# Designing a minibinder for a BolA family protein

Our target is a BolA family protein from Hylemonella sp.

Target sequence: MTQDLSQLANRMAERLQDRLQPTQLEVIDESAAHAGHVGSNGTPYGTHFRVRIATPLFTDLTRVARHRLVYDALQDFIAQGVHAIAIETR

Starting binder sequence: GLSFKEEAQEIKKEIEKLAKKFKGSEKILELVKKSLNAPKNQREAVIEALLELLEQLYTAFYSKYKGPVDITIFPPDKNGGLQEYTFTIEKQ

A model of the two together, with the target as the first chain:
């Protein structure tokens, strides 16, 4: 898949909007800060992300369960080359 | 909400489930077990470090890359600072 890597944060956000109906959502591409790290593919885009998310679906869930919901929604992005997803839930 | 022990135990169970998929994870499990006894003033920082560890295990597990991966976390040390731990793991 040779999709434009600069659009990957937008596609992840679309997936999260669809799956988790967030009331607050921010997907931040932090790849430039990690260029050259072990595990990075060396590109300035599309490898390291931060997700900030709030959704009614997190009600009564533990932080582990919230993390699992986000990772389940994004697992195919990781399979395609996303190396790191840091999650902040609210 | 959950007490620290309940939340840390829940995170530990998920880490153990994922760690079975990797060789080299023994020291990760030792650190996680120790973290359950963290003093009261370090407990939130410990939970954050355990969640960071879990995040890195999830990405290693779902990645197509099968070679060695370094996992780095920064749990609190006894003096109130952060201590870096690095582990090298590889899918079995």
């Amino acid at each position: 898949m040779t999709q434009d890597l600069s659009q990957l944060a937008n596609r992840m956000a679309e997936r999260l909007q669809d799956r988790l109906q967030p009331t607050q959502l921010e997907v931040i591409d932090e790849s430039a800060a990690h260029a050259g790290h072990v595990g990075s593919n060396g590109t300035p885009y599309g490898t390291h992300f931060r997700v900030r998310i709030a959704t009614p679906l997190f009600t009564d869930l533990t932080r582990v369960a919230r993390h699992r919901l986000v990772y389940d929604a994004l697992q195919d992005f990781i399979a395609q080359g996303v190396h790191a997803i840091a999650i902040e839930t609210r | 909400g959950l007490s620290f022990k309940e939340e840390a135990q829940e995170i530990k169970k998920e880490i153990e489930k994922l760690a079975k998929k990797f060789k080299g994870s023994e020291k990760i499990l030792e650190l996680v077990k120790k973290s359950l006894n963290a003093p009261k003033n370090q407990r939130e920082a410990v939970i954050e470090a355990l969640l960071e560890l879990l995040e890195q295990l999830y990405t290693a597990f779902y990645s197509k890359y099968k070679g060695p991966v370094d996992i780095t976390i920064f749990p609190p040390d006894k003096n109130g600072g952060l201590q870096e731990y690095t582990f090298t793991i590889e899918k079995q």

Every structure and binding effect we discuss is computed, not measured.

## Around the target's Val64 and Arg68

We begin with K17R, in the binder's first helix, and it is predicted to be neutral. Lys17 sits near the target's Arg68, one positive charge beside another. Arginine keeps that charge and only grazes Arg68. The starting design remains our template, the best so far and the basis for the next edit.

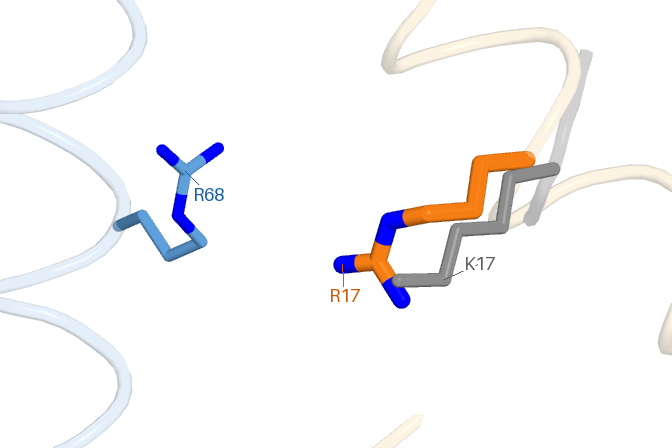
K17R beside the target's Arg68, with the old side chain in gray, the new one in orange and the target in blue. The close-ups each come from a single predicted structure, whose polar contacts are dashed; the description keeps to bonds found in a majority of the models.

In the same helix, I11A ranks far better and becomes the template. Ile11 rests against the target's Val64, whereas alanine hardly reaches it. But look at what appears elsewhere: the binder's Glu7 hydrogen-bonds to the backbone of the target's Arg63, and its Glu10 and Glu48 form salt bridges with Arg68 and Arg63, respectively. Removing bulk may let the binder settle into a closer fit.

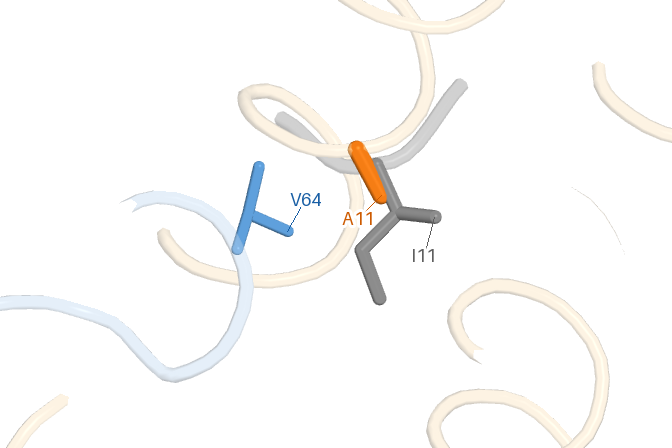
I11A and the target's Val64.

V69T makes no appreciable difference to the prediction. This position lies in the binder's first strand, where neither valine nor the similarly shaped but polar threonine keeps contact with the target. We retain valine.

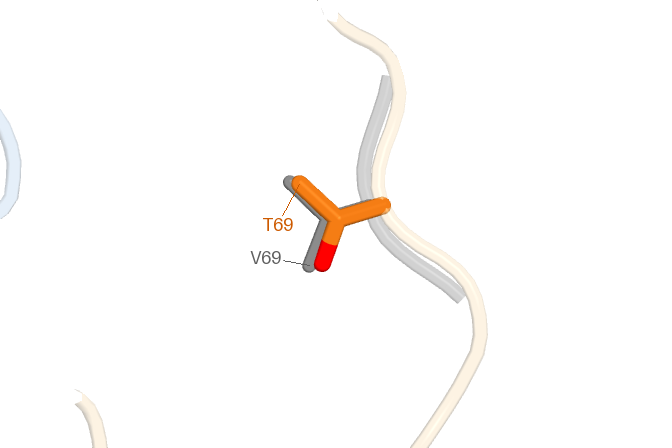
V69T, with no target residue close enough to be drawn.

Back in the first helix, E14I underperforms in silico. Glu14 both leans on the target's Val64 and forms a salt bridge with Arg68, while isoleucine only brushes them. The binder's Ala11 now meets Val64, but its Glu10 loses the bridge to Arg68. A hydrophobic side chain seems a poor trade for charge pairing here.

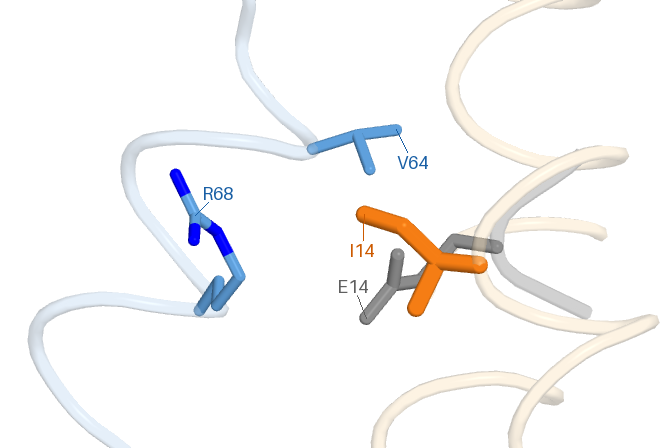
E14I beside the target's Val64 and Arg68.

## The binder's third helix

The candidate with Y62D comes out behind in the prediction. Tyr62, on the binder's third helix, lies against the target's Tyr71, Gln75 and Ile78 and hydrogen-bonds to Asp72. Aspartate keeps those first contacts and hydrogen-bonds to Tyr71 and Gln75, but loses Asp72. The binder's Tyr58 and Thr59 gain contacts, while its Glu10 loses Arg68, Glu14 loses Val64 and Glu55 loses Tyr71. The shorter side chain may shift how the whole binder sits.

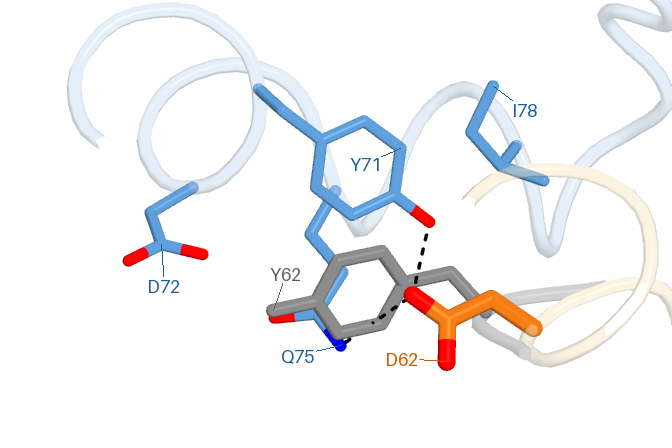
Y62D among the target's Tyr71, Asp72, Gln75 and Ile78.

Earlier in that helix, I47Q ranks worse. Ile47 nestles against the target's Arg63, and glutamine makes only glancing contact. Arginine has a hydrocarbon stretch beneath its charged tip, which a nonpolar side chain probably covers better.

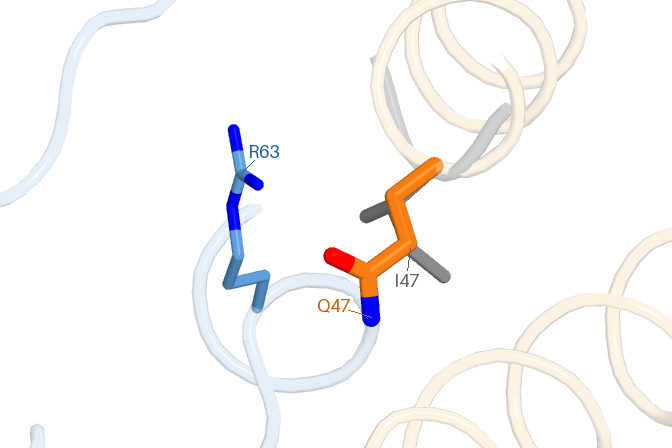
I47Q next to the target's Arg63.

Y62L is predicted to be strongly deleterious. Leucine still meets the target's Gln75 and Ile78, but gives up tyrosine's contact with Tyr71 and its hydrogen bond to Asp72. The binder's first helix suffers too: Glu7 loses its hydrogen bond to Arg63, Glu10 its bridge to Arg68, and Glu14 its contact with Val64. Hydrophobicity alone apparently cannot replace this tyrosine.

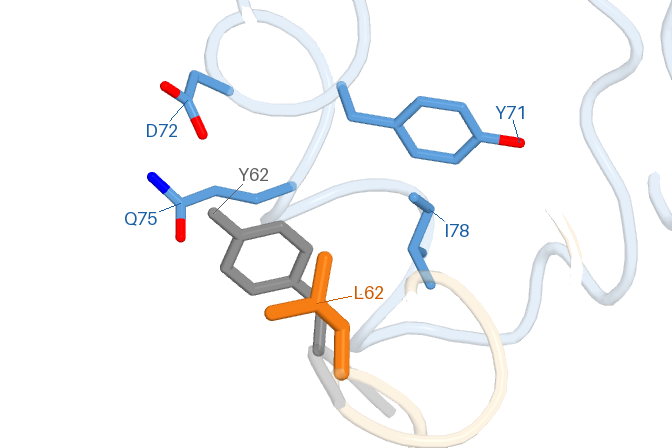
Y62L with the target's Tyr71, Asp72, Gln75 and Ile78.

With I47Y, the candidate falls behind the template in the prediction. Tyrosine keeps isoleucine's contact with the target's Arg63 and also reaches Val64, yet the binder's Glu7 loses its hydrogen bond to the Arg63 backbone. Taken with the glutamine result, this suggests that the position suits a compact, nonpolar side chain.

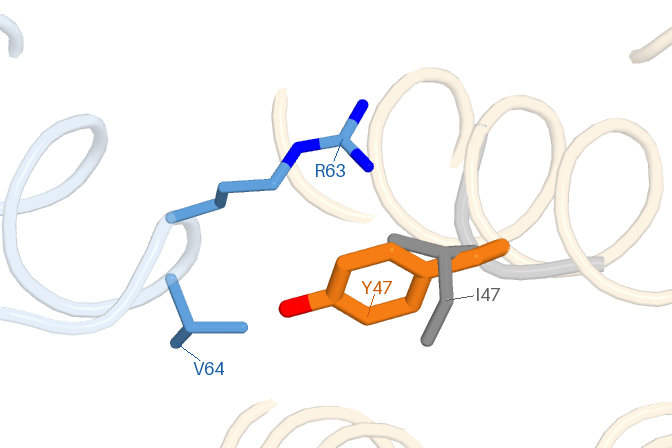
I47Y beside the target's Arg63 and Val64.

## Facing the target's arginines

E7K ranks far worse. In the binder's first helix, Glu7 lies along the target's Arg63 and hydrogen-bonds to its backbone. With lysine, the prediction gives no reliable binding arrangement, so we have no new contacts to inspect. Losing a hydrogen-bond acceptor and placing a positive charge beside arginine could both contribute.

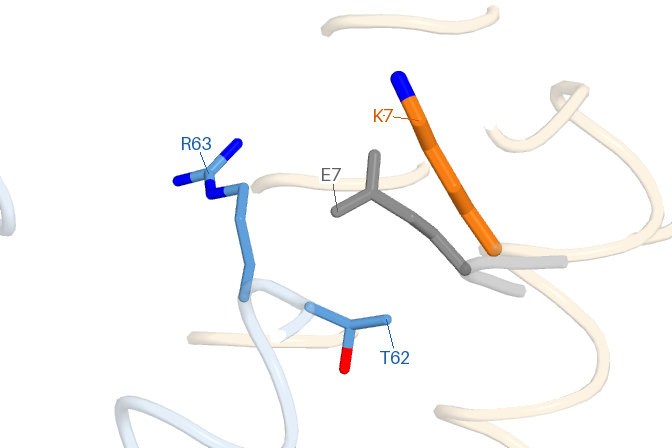
E7K near the target's Thr62 and Arg63.

E14K also underperforms by a wide margin in silico. Again, the binder cannot be placed on the target with confidence. Glu14 pairs with the target's Arg68, so, as with isoleucine, we probably pay for losing that salt bridge, and lysine may add repulsion.

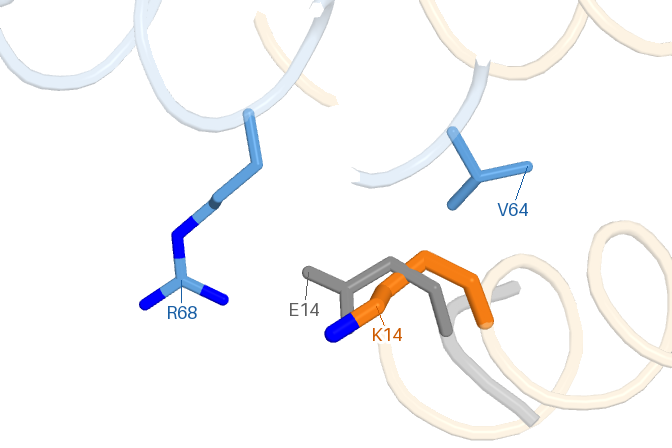
E14K near the target's Val64 and Arg68.

## Around the target's Tyr71

Y62T is predicted to be deleterious. Threonine contacts the target's Gln75, Ile78 and Ala79, and the binder's Thr59 picks up Ile78, but tyrosine's contacts with Tyr71 and Asp72 are gone. Notice what aspartate, leucine and threonine share: each loses the Asp72 hydrogen bond and the distant bridge from the binder's Glu10 to Arg68. Tyrosine's long ring and hydroxyl may help set the binder's orientation.

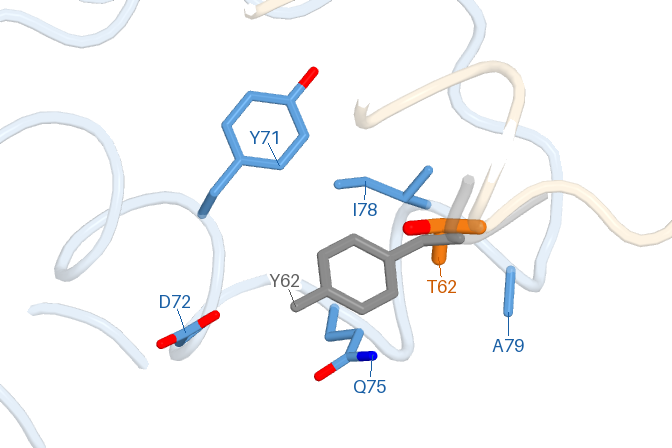
Y62T with the target's Tyr71, Asp72, Gln75, Ile78 and Ala79.

E55A, in the binder's third helix, ranks worse. Glu55 lies against the target's His67, Tyr71 and Ala86, and hydrogen-bonds to His67 and the backbone of Ile87. Alanine retains only Tyr71, and the binder's Glu7 loses its hydrogen bond to Arg63 as well. Alanine is probably too short to span this space between the target's helix and strand.

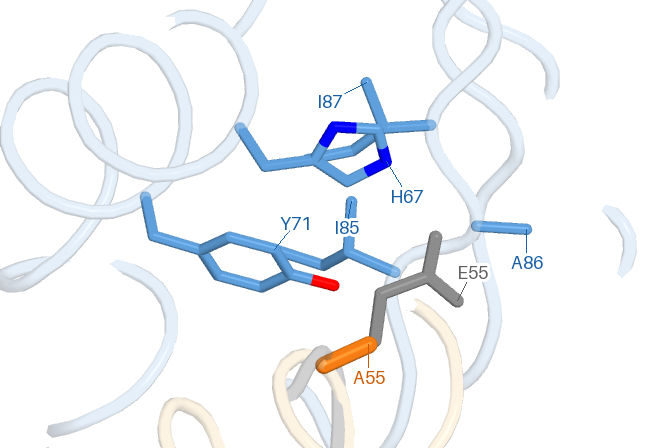
E55A with the target's His67, Tyr71, Ile85, Ala86 and Ile87.

## Arg63 and the target's strand

E7W comes out far behind in the prediction. Tryptophan scarcely meets the target's Arg63 and lacks glutamate's hydrogen bond to its backbone. The binder's Glu44 and Ile47 lose Arg63 too, and its Glu10 loses the bridge to Arg68, although its Tyr62 now rests against Asp72. Lysine and tryptophan both remove the carboxylate, which suggests that it helps organize this region.

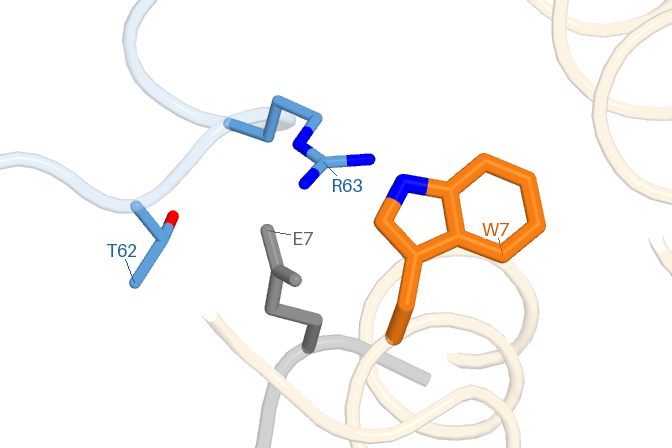
E7W near the target's Thr62 and Arg63.

T59I outperforms the template in silico and takes its place. Thr59, in the binder's third helix, contacts only the target's His83. Isoleucine adds Ile78, Ala84 and Ile85, and the binder's Tyr62 settles against Asp72. Covering this hydrophobic patch between helix and strand seems to outweigh the losses: the bridge from the binder's Glu48 to Arg63, and the hydrogen bonds from its Glu55 to His67 and Ile87. So those bonds look dispensable in this setting.

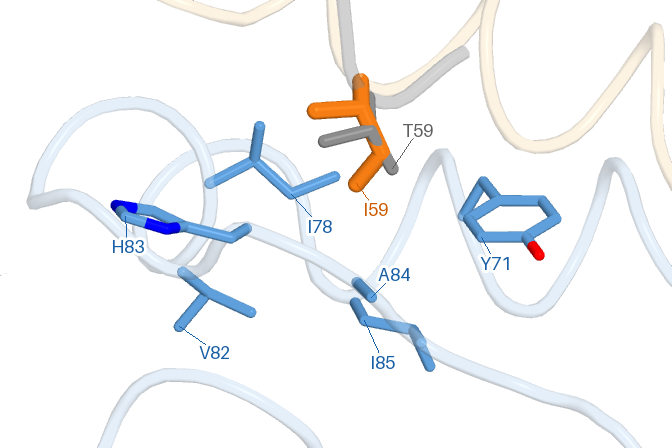
T59I with the target's Tyr71, Ile78, Val82, His83, Ala84 and Ile85.

## The charged rim and the binder's second helix

On this template, which carries I11A+T59I, E14K ranks far worse. Glu14's contact with the target's Val64 and its bridge to Arg68 again give way to an uncertain placement of the binder. The added hydrophobic contact at binder position 59 does not appear to compensate for reversing this charge.

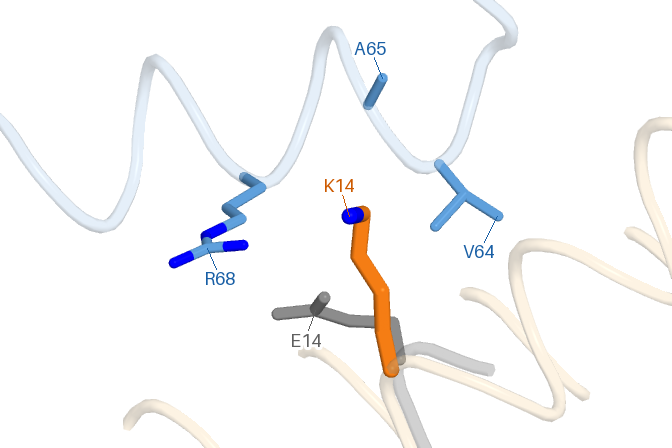
E14K near the target's Val64, Ala65 and Arg68.

E48D, in the binder's third helix, is predicted to be about neutral. Glu48 now only skims the target's Arg63, while the shorter aspartate forms a salt bridge with it. That bridge may simply add little, and we keep glutamate.

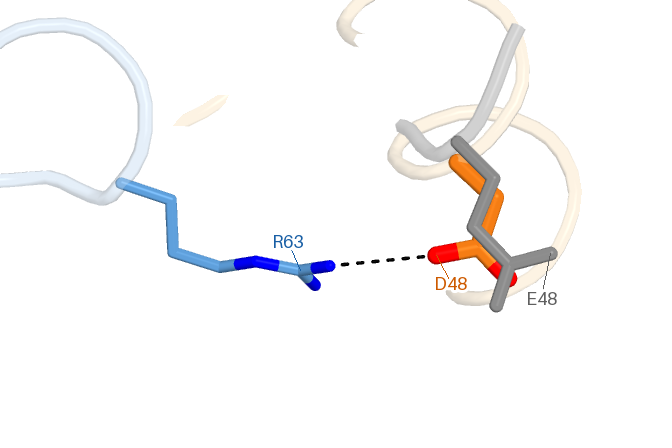
E48D beside the target's Arg63.

We return to K17R, and here it is predicted to be beneficial, giving us a new template, I11A+K17R+T59I. Lys17 has no lasting target contact in this setting, and arginine brings its positive charge close to the target's Arg68. The contacts do not explain the gain. Since this edit was neutral on the starting design, its effect may depend on the surrounding sequence.

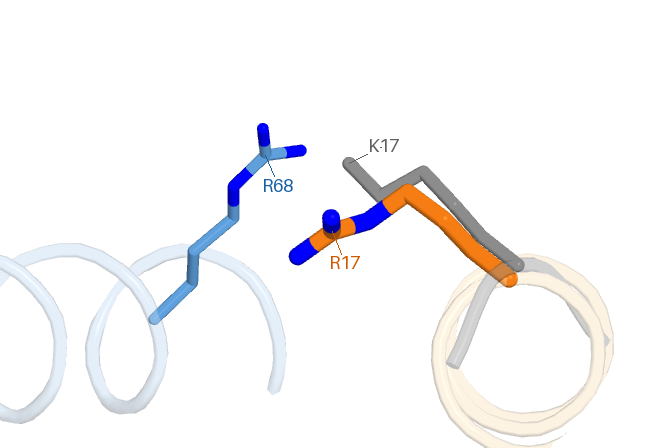
K17R beside the target's Arg68.

S25G ranks about level with the template. Neither serine nor glycine at this position in the binder's second helix makes sustained contact with the target, so serine stays.

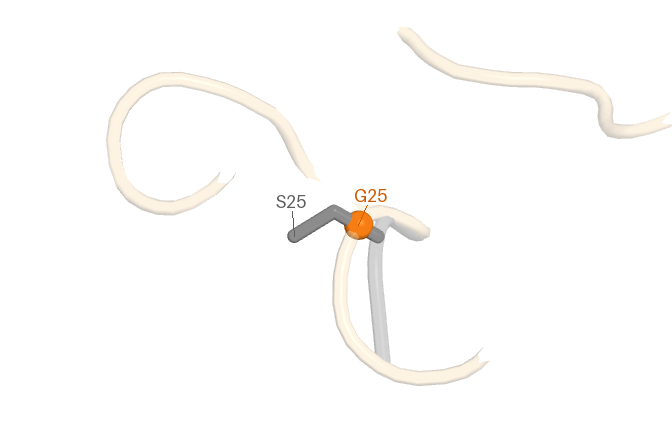
S25G, with no target residue near enough to be drawn.

## What this target wants

The best design overall carries I11A+K17R+T59I. It ranks far better than the starting design, and its interface is predicted with confidence.

Final binder sequence: GLSFKEEAQEAKKEIERLAKKFKGSEKILELVKKSLNAPKNQREAVIEALLELLEQLYIAFYSKYKGPVDITIFPPDKNGGLQEYTFTIEKQ

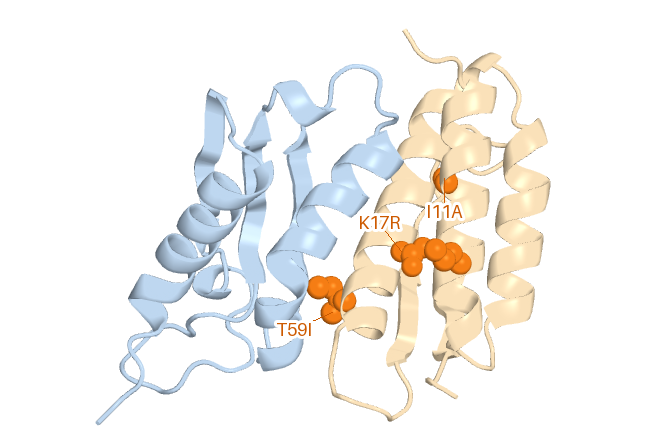
The final complex, with the target in pale blue, the binder in pale orange and the side chains that differ from the start as orange spheres.

So what do the predictions favor? Around the target's Arg63 and Arg68, they favor glutamate at binder positions 7 and 14, one accepting a backbone hydrogen bond and the other forming a salt bridge. Near Arg63 and Val64, they prefer a small alanine at binder position 11 and a compact, nonpolar isoleucine at 47. The binder's Glu44, Leu51, Leu54 and Tyr58 also line the interface, though none was varied.

Toward the target's strand, the predictions favor glutamate over alanine at binder position 55, beside Tyr71, and a hydrophobic isoleucine at 59, against Ile78 and Ile85. At binder position 62 they favor tyrosine, which lies along Gln75 and Ile78 and hydrogen-bonds to Asp72. Arginine at 17 is preferred only in the later setting, for no clear reason.

They argue against removing the acid at binder positions 7 or 14, against extra bulk at 11, against polar or aromatic replacements at 47, and against shortening Tyr62. And they favor judging each edit across the whole interface, because a side chain can give up a contact of its own while the binder as a whole is predicted to fit better.